# Side-chain swaps in a minibinder against a Pseudomonas NusG-like protein

The target is a NusG-like N-terminal domain-containing protein from Pseudomonas, possibly one domain of a longer chain.

Target sequence: MKNWRVLMHNSAVHQSLITLIEQLDVEVYSPESTTYRKRPDRPSSVETKVRLFPGYLLLRFDPQVTHTTTITALNGAHGFVQFGGSSCEFGGRACVVQDATVEQLKAAALVRSNRQLDCIEFRNLPTELEKTLRLIIDMKSDAARRAAFLALLAQDAALERVVRRHGTLCYSRVRAA

Its binding site is mostly helical, with a nonpolar middle and charged edges. The binder is a 71-residue miniprotein that meets this surface with two helices and the loop between them.

Starting binder sequence: MSKDMIEIIKDLFEMQQDPIKQFIFLIKKYEKGEPLEDGAMVTAQDIENLTEVFASTFNNLLKAIEEDLKQ

The two are predicted to dock like this:
Amino acid sequence: MKNWRVLMHNSAVHQSLITLIEQLDVEVYSPESTTYRKRPDRPSSVETKVRLFPGYLLLRFDPQVTHTTTITALNGAHGFVQFGGSSCEFGGRACVVQDATVEQLKAAALVRSNRQLDCIEFRNLPTELEKTLRLIIDMKSDAARRAAFLALLAQDAALERVVRRHGTLCYSRVRAA
Amino acid sequence: MSKDMIEIIKDLFEMQQDPIKQFIFLIKKYEKGEPLEDGAMVTAQDIENLTEVFASTFNNLLKAIEEDLKQ
Repeated sequence: MKNWRVLMHNSAVHQSLITLIEQLDVEVYSPESTTYRKRPDRPSSVETKVRLFPGYLLLRFDPQVTHTTTITALNGAHGFVQFGGSSCEFGGRACVVQDATVEQLKAAALVRSNRQLDCIEFRNLPTELEKTLRLIIDMKSDAARRAAFLALLAQDAALERVVRRHGTLCYSRVRAA
Repeated sequence: MSKDMIEIIKDLFEMQQDPIKQFIFLIKKYEKGEPLEDGAMVTAQDIENLTEVFASTFNNLLKAIEEDLKQ
């Protein structure tokens, strides 16, 4: 079954690494936003794209079809994000990102790039996930955005932990978010 | 609070260790006025937003635990 995972990588080889990963039939998402910089000698602004989480790529694949070790063997790949596993014999729990979270991240990144459309065309009311993603995306520091994104991902893992411990009393937030 | 719930809470804190360590690192950089490795400065707005993200995630976990305890 295909799932989203988070690959840590050397930012200097960003584009070449994406090309190699896509040759493995793996879907790649690099979260970006558009910024506008006013040029002092011209009336128009320059549109530039900046990465929201430099050093992280979101990859969608089935680990039974494409082994994670095939991906981490590529030049510039450093490993996949895991939580809670520093004392575990086989490492931590893999960070698996829900499809809905990725779709909301894509939508939130688009809204930042095109602020005029924020209020009218893309939503009825913001969900808690949409609100949290906007707080993350609006941060100016790359390190702050990465830390906040990790906190969001660790929350999803923690909520799943609660659900698994109390199977008959499942809290539906993990499934509905 | 049951012993099973105490074990769950311990596991949740273990899962949050890496994000919390990054948060503490950024607060220290902000307090000292020191640049990050790439030369960028952590702003007051960055700290405010990051605090709100952590508060929101912790409140969601607390609500999940409270709902479980009501059963």

Most of the site lies between target residues E128 and R165, an alanine-rich stretch interrupted by a short loop at M139, K140 and S141. Target residues F83, G84, S86, S87 and R93 form a flank. Every structure and binding outcome here is a computational prediction, and none comes from an assay. Each variant is made from, and compared with, the baseline, meaning the best design up to that point.

## Helix 1 and the arginine edge

I8A shortens a binder isoleucine that rests against target R165. Predicted affinity decreases sharply, and the starting design remains the baseline. The model cannot place the variant reliably, so there are no new contacts to interpret. In this particular sequence, the isoleucine may help steady helix 1 against the hydrocarbon stem of the arginine.

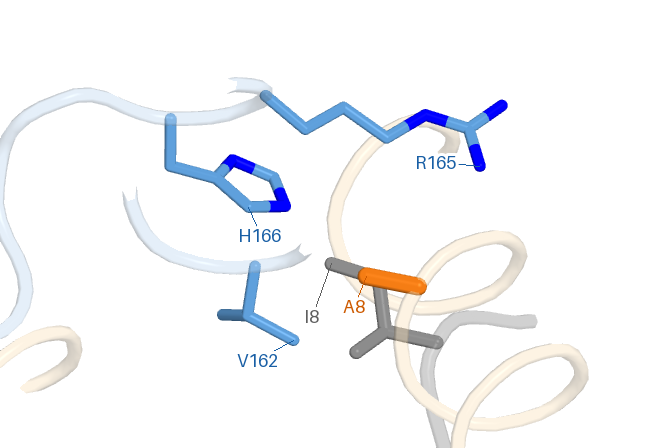
Binder swap I8A beside target V162, R165 and H166, with the old side chain in gray, the new one in orange and target residues in blue. Each close-up shows one of several predicted models, with close polar atoms joined by dashes; the description keeps to bonds found in a majority of the models.

## Along helix 2

D46V replaces a binder aspartate that hydrogen-bonds to the backbone of target K140 and S141 and lies against A144. Computed binding goes down steeply, and the swap is dropped. No dependable complex emerges. Valine has no side-chain atoms that can accept a hydrogen bond, so it probably leaves the backbone of the target loop without a partner.

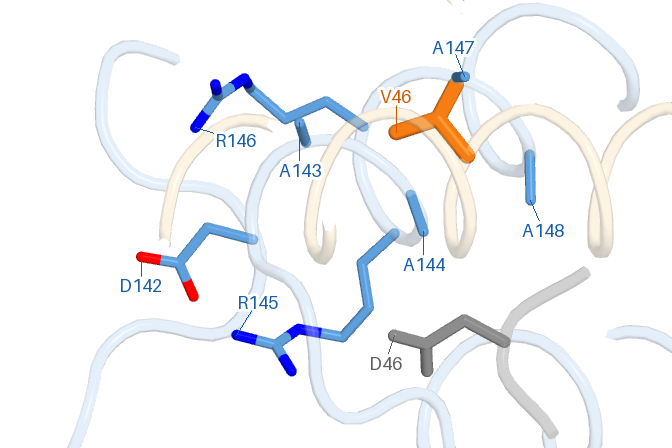
The D46V variant laid onto the earlier design's pose, with target residues D142 through A148.

V53Y puts a large aromatic ring where the binder's valine sits among target T132, L135 and A148. By the model, this variant is far less likely to bind, so valine stays. The bound arrangement becomes uncertain. The likely problem is space, since a recess that suits a compact branched side chain may not admit tyrosine.

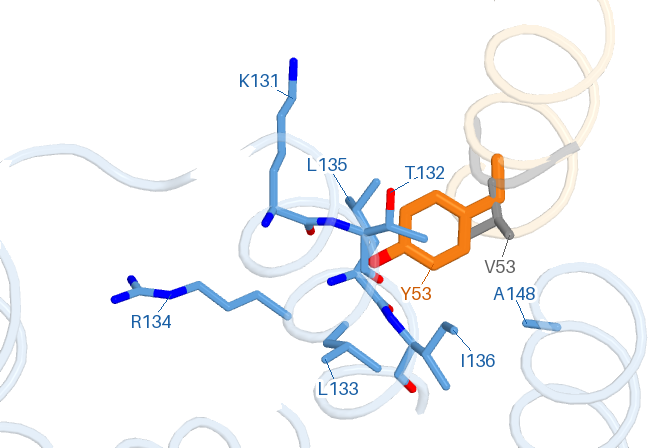
The V53Y variant laid onto the earlier design's pose, near target T132, L135 and A148.

Farther along the helix, A64D adds a negative charge at a binder alanine that only grazes target L159. Predicted binding is reduced, and the baseline holds. The variant has no trustworthy placement, though a carboxylate beside a leucine could plausibly lose contact with water and get nothing in return.

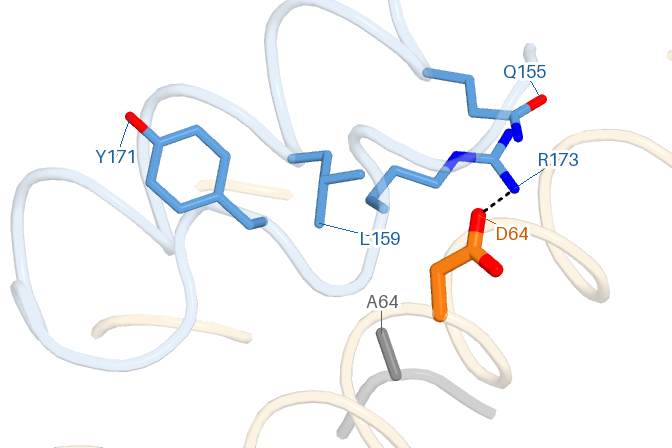
Binder swap A64D with target Q155, L159, Y171 and R173.

A64V gives the same position, at the fringe of target L159, a small branched hydrocarbon. This swap is expected to reduce affinity greatly and is not kept. Again the model settles on no clear binding mode. Charge cannot be the cause here, but added bulk or valine's weaker preference for helices could be.

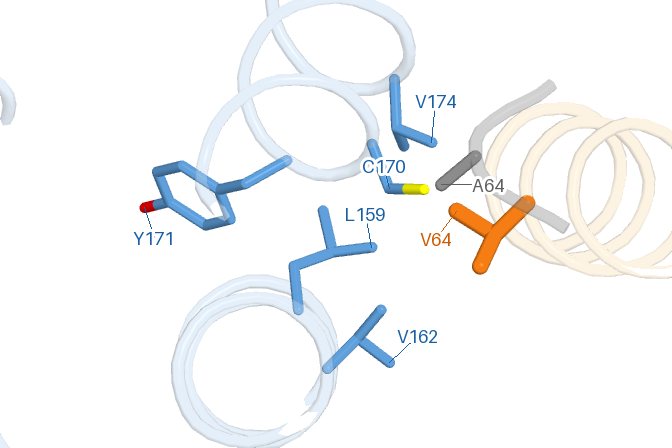
Binder swap A64V with target L159, V162, C170, Y171 and V174.

A64I extends that lightly touching alanine to a longer branched side chain near target L159. Predicted affinity decreases, though less than with valine, and alanine stays. This complex is also too uncertain to read. All three replacements are larger than alanine and less favorable in a helix, which may account for their shared direction, but size alone does not explain their order.

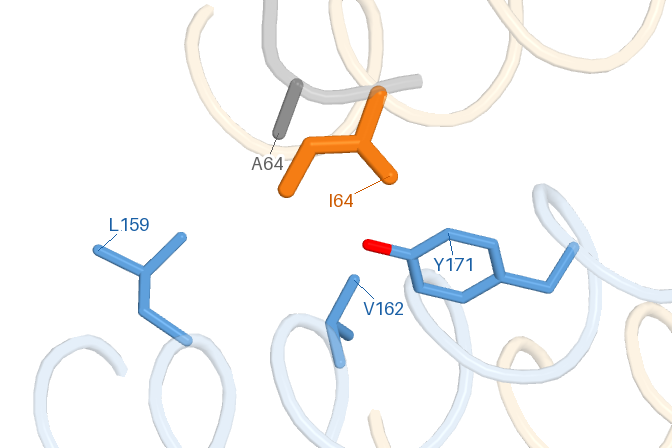
Binder swap A64I with target L159, V162 and Y171.

S56I exchanges a small polar binder residue for a nonpolar one. The serine makes only glancing contact with target E128, T132 and Q155. Computed binding goes up substantially, and this variant becomes the baseline. I56 lies against target K131, while binder E52, a helical turn away, gains both close contact and a salt bridge with the same lysine. A lysine offers a hydrocarbon stem as well as a charged tip, and the benefit probably comes from engaging both.

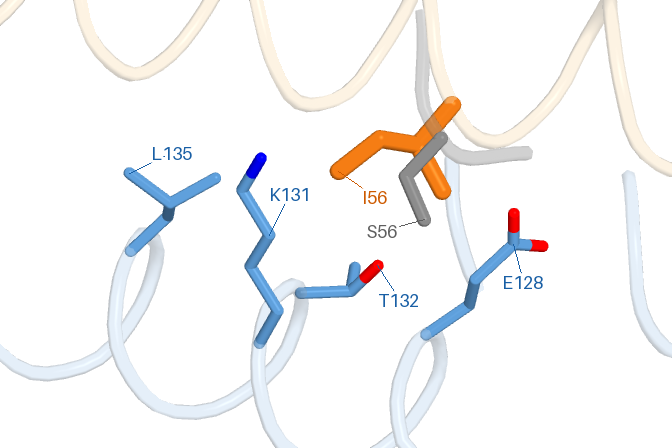
Binder swap S56I with target E128, K131, T132 and L135.

## The margins of the site

E14I, made on the S56I baseline, removes a charge from binder helix 1, where the glutamate just brushes target G84 and S87. Predicted affinity increases, so the swap is carried forward. I14 settles against target G84, although binder P19 loses contact with target F83 and binder E52 no longer lies as snugly against target K131. Glycine leaves its backbone accessible, and a nonpolar side chain may cover it at less cost than a strongly hydrated glutamate.

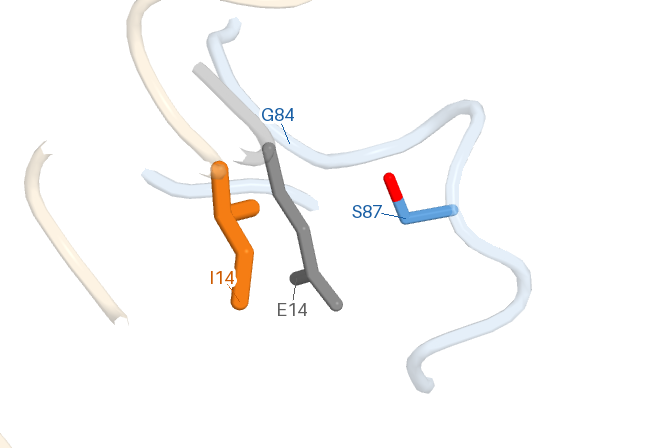
Binder swap E14I with target G84 and S87.

E52R reverses the charge of a binder residue that leans on target L135. Relative to E14I/S56I, the variant is less likely to bind, by the model, and is set aside. Arginine still reaches L135, and binder D11 gains contact with target R161. However, binder N49 loses its close fit against L135, binder I56 leaves target K131, and binder N60 loses its hydrogen bond to target Q155. A positive charge near K131 may repel the lysine and unsettle this stretch of helix 2.

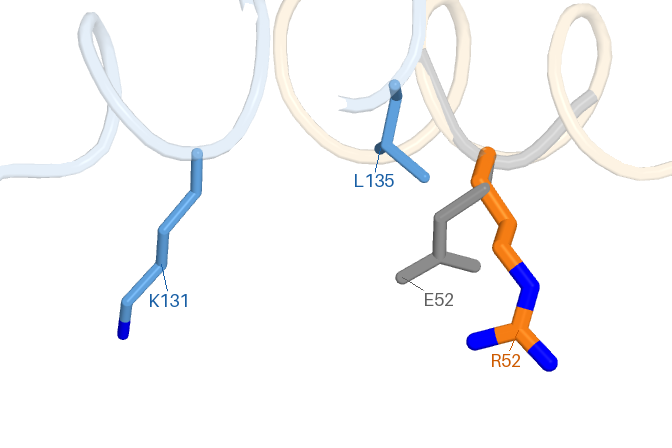
Binder swap E52R with target K131 and L135.

## The alanine patch and its surroundings

L26Y enlarges a leucine in binder helix 1 that covers target A143 and A144. Predicted binding is greatly reduced, and the baseline stays E14I/S56I. The model finds no convincing way to seat the variant. Alanines allow a partner helix to come very close, which probably leaves too little room for a rigid ring with a polar tip.

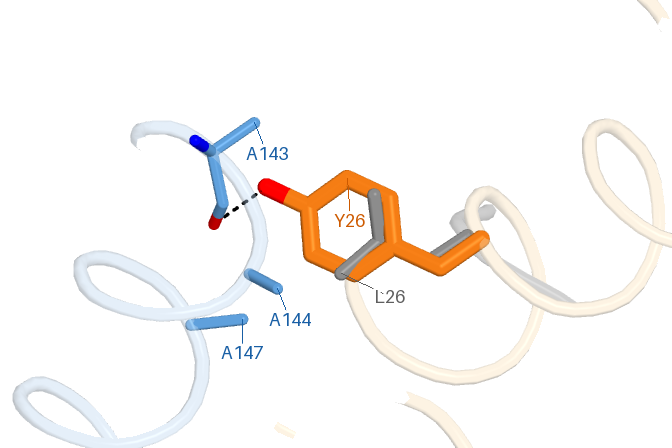
Binder swap L26Y with target A143, A144 and A147.

N49L trades an amide for a hydrocarbon of similar size. The binder asparagine touches target L135 and M139 and hydrogen-bonds to the backbone of L135. Computed binding drops a long way, so asparagine is retained. The resulting complex is unreliable. Although both target side chains are nonpolar, leucine cannot make the backbone hydrogen bond, and that loss is a plausible cause.

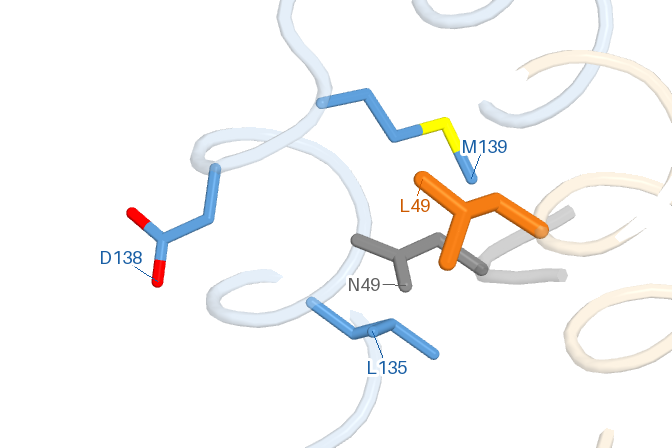
Binder swap N49L with target L135, D138 and M139.

## Polar contacts on both helices

K21H changes a lysine in binder helix 1 that hydrogen-bonds to target S86. Predicted binding is essentially unchanged, and the baseline keeps its lysine. Histidine only skims S86, while binder D46 picks up contact with target M139. The bond to S86 may be worth little, as is common where water competes, or the added contact may offset its loss.

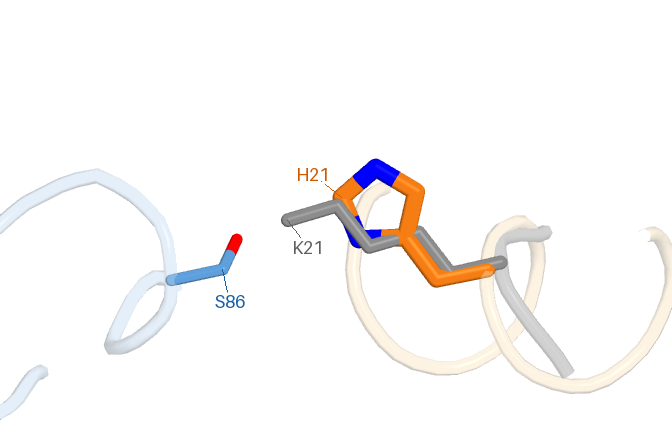
Binder swap K21H with target S86.

N49A cuts back the binder asparagine that bonds to the backbone of target L135 and nestles against L135 and M139. Predicted affinity decreases markedly, and the swap is discarded. Alanine keeps only the M139 contact. Elsewhere, binder I56 parts from target K131, and binder D11 gains contact with target R161. Both leucine and alanine lack the amide, which suggests that hydrogen bonding matters more here than filling space.

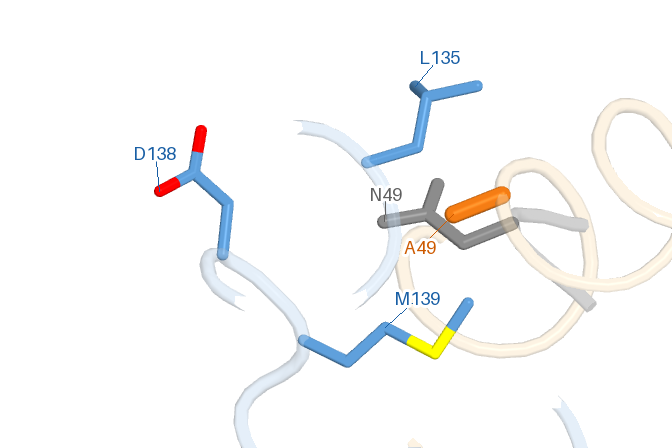
Binder swap N49A with target L135, D138 and M139.

## The binder's N-terminal end and connecting loop

I8A is now made on the E14I/S56I baseline, where the binder isoleucine still lies against target R165. In this setting the swap is expected to enhance affinity, and I8A/E14I/S56I becomes the baseline. A8 contacts target L159 and R161. Binder M5, E7 and D11 gain contacts with target V162, R161 and A158, respectively, while binder I14 loses its contact with target G84.

The smaller side chain appears to let the start of helix 1 settle closer to the target. The same swap sharply lowers predicted affinity in the starting design, so its effect depends on the surrounding sequence. Perhaps the other swaps hold the binder well enough to permit this shift, but no variant separates their roles in that.

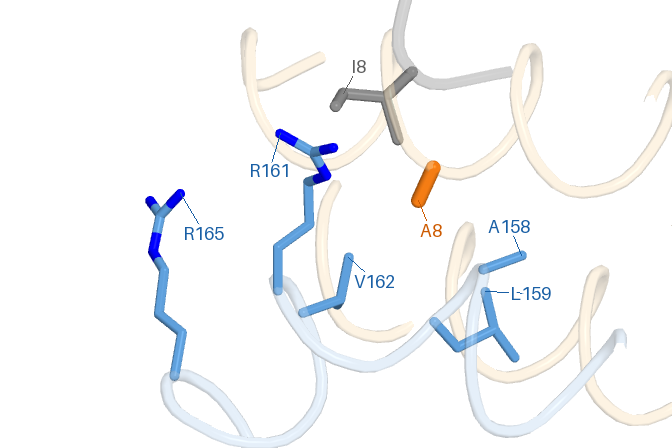
Binder swap I8A with target A158, L159, R161, V162 and R165.

L36K places a charge in the binder's loop, at a leucine that scarcely reaches target S141 and A143. The model rates this variant much less likely to bind, and leucine stays. K36 finds no lasting partner on the target. Binder A40 and D46 gain contacts with target K140 and M139, but binder E7, M15 and T43 lose theirs with target R161, A154 and K140, respectively. The leucine's faint target contacts do not explain so large an effect, and it may instead support the shape of the loop.

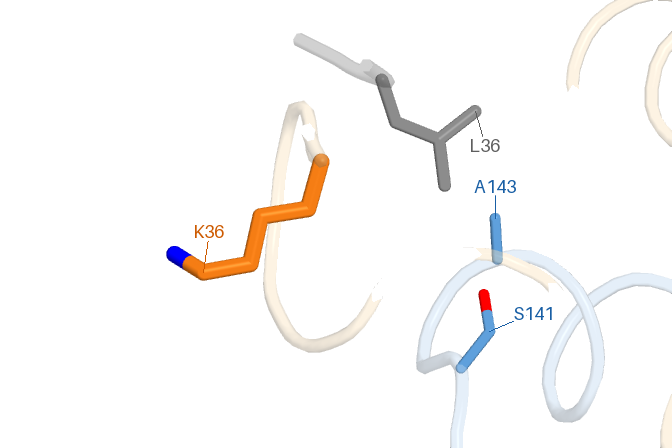
Binder swap L36K with target S141 and A143.

D4W introduces a bulky aromatic residue near the binder's N terminus, where aspartate rests against target R161. Computed binding goes down heavily, leaving the baseline as it is. W4 contacts target V162, which binder M5 no longer touches. Binder D11 and M15 gain contact with target R161 as binder E7 loses it, and D11 exchanges a salt bridge with target R93 for one with R165. Tryptophan seems to displace M5 and push helix 1 into a less favorable position, although losing a negative charge near R161 may also count.

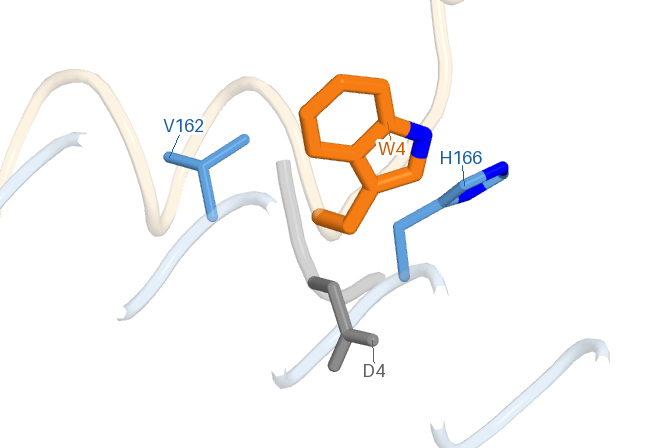
Binder swap D4W, with the old binder laid onto the new pose, beside target V162 and H166.

## The interface as a whole

The best design is I8A/E14I/S56I, whose predicted binding is greatly improved over the starting design.

Final binder sequence: MSKDMIEAIKDLFIMQQDPIKQFIFLIKKYEKGEPLEDGAMVTAQDIENLTEVFAITFNNLLKAIEEDLKQ

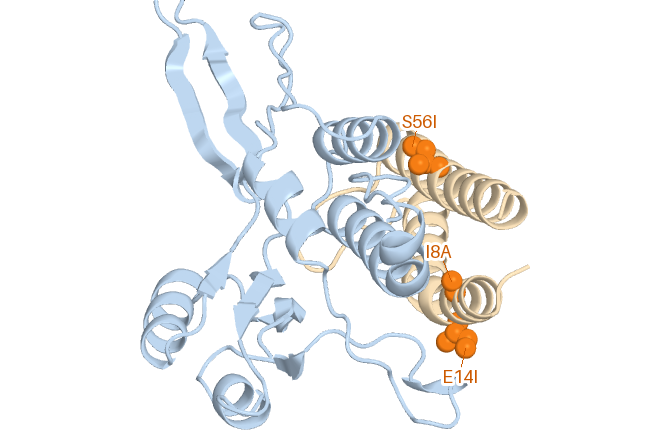
The whole final complex, with the target in pale blue, the binder in pale orange and the side chains changed by I8A/E14I/S56I as orange spheres.

The predictions favor a binder that covers the target's alanine-rich surface with medium-sized nonpolar side chains. Binder L26 and V53 fill that role, and neither tolerates tyrosine. Binder L12, M15, P19, L50 and F54 also line the modelled interface, though no variant tests them. Alongside this surface, the predictions favor polar side chains that hydrogen-bond to the target backbone, namely aspartate at binder position 46 and asparagine at 49.

Near target K131, the preferred binder pairing is isoleucine at 56 with glutamate at 52. Isoleucine is also favored over glutamate at 14, although its direct contact does not persist in the final design. Alanine is favored at 64, and at 8 once E14I/S56I is present, while position 21 accepts lysine or histidine about equally. By these predictions, the changes to avoid in the binder are nonpolar replacements at 46 and 49, large rings at 4, 26 and 53, branched or acidic side chains at 64, and positive charge at 36 or 52.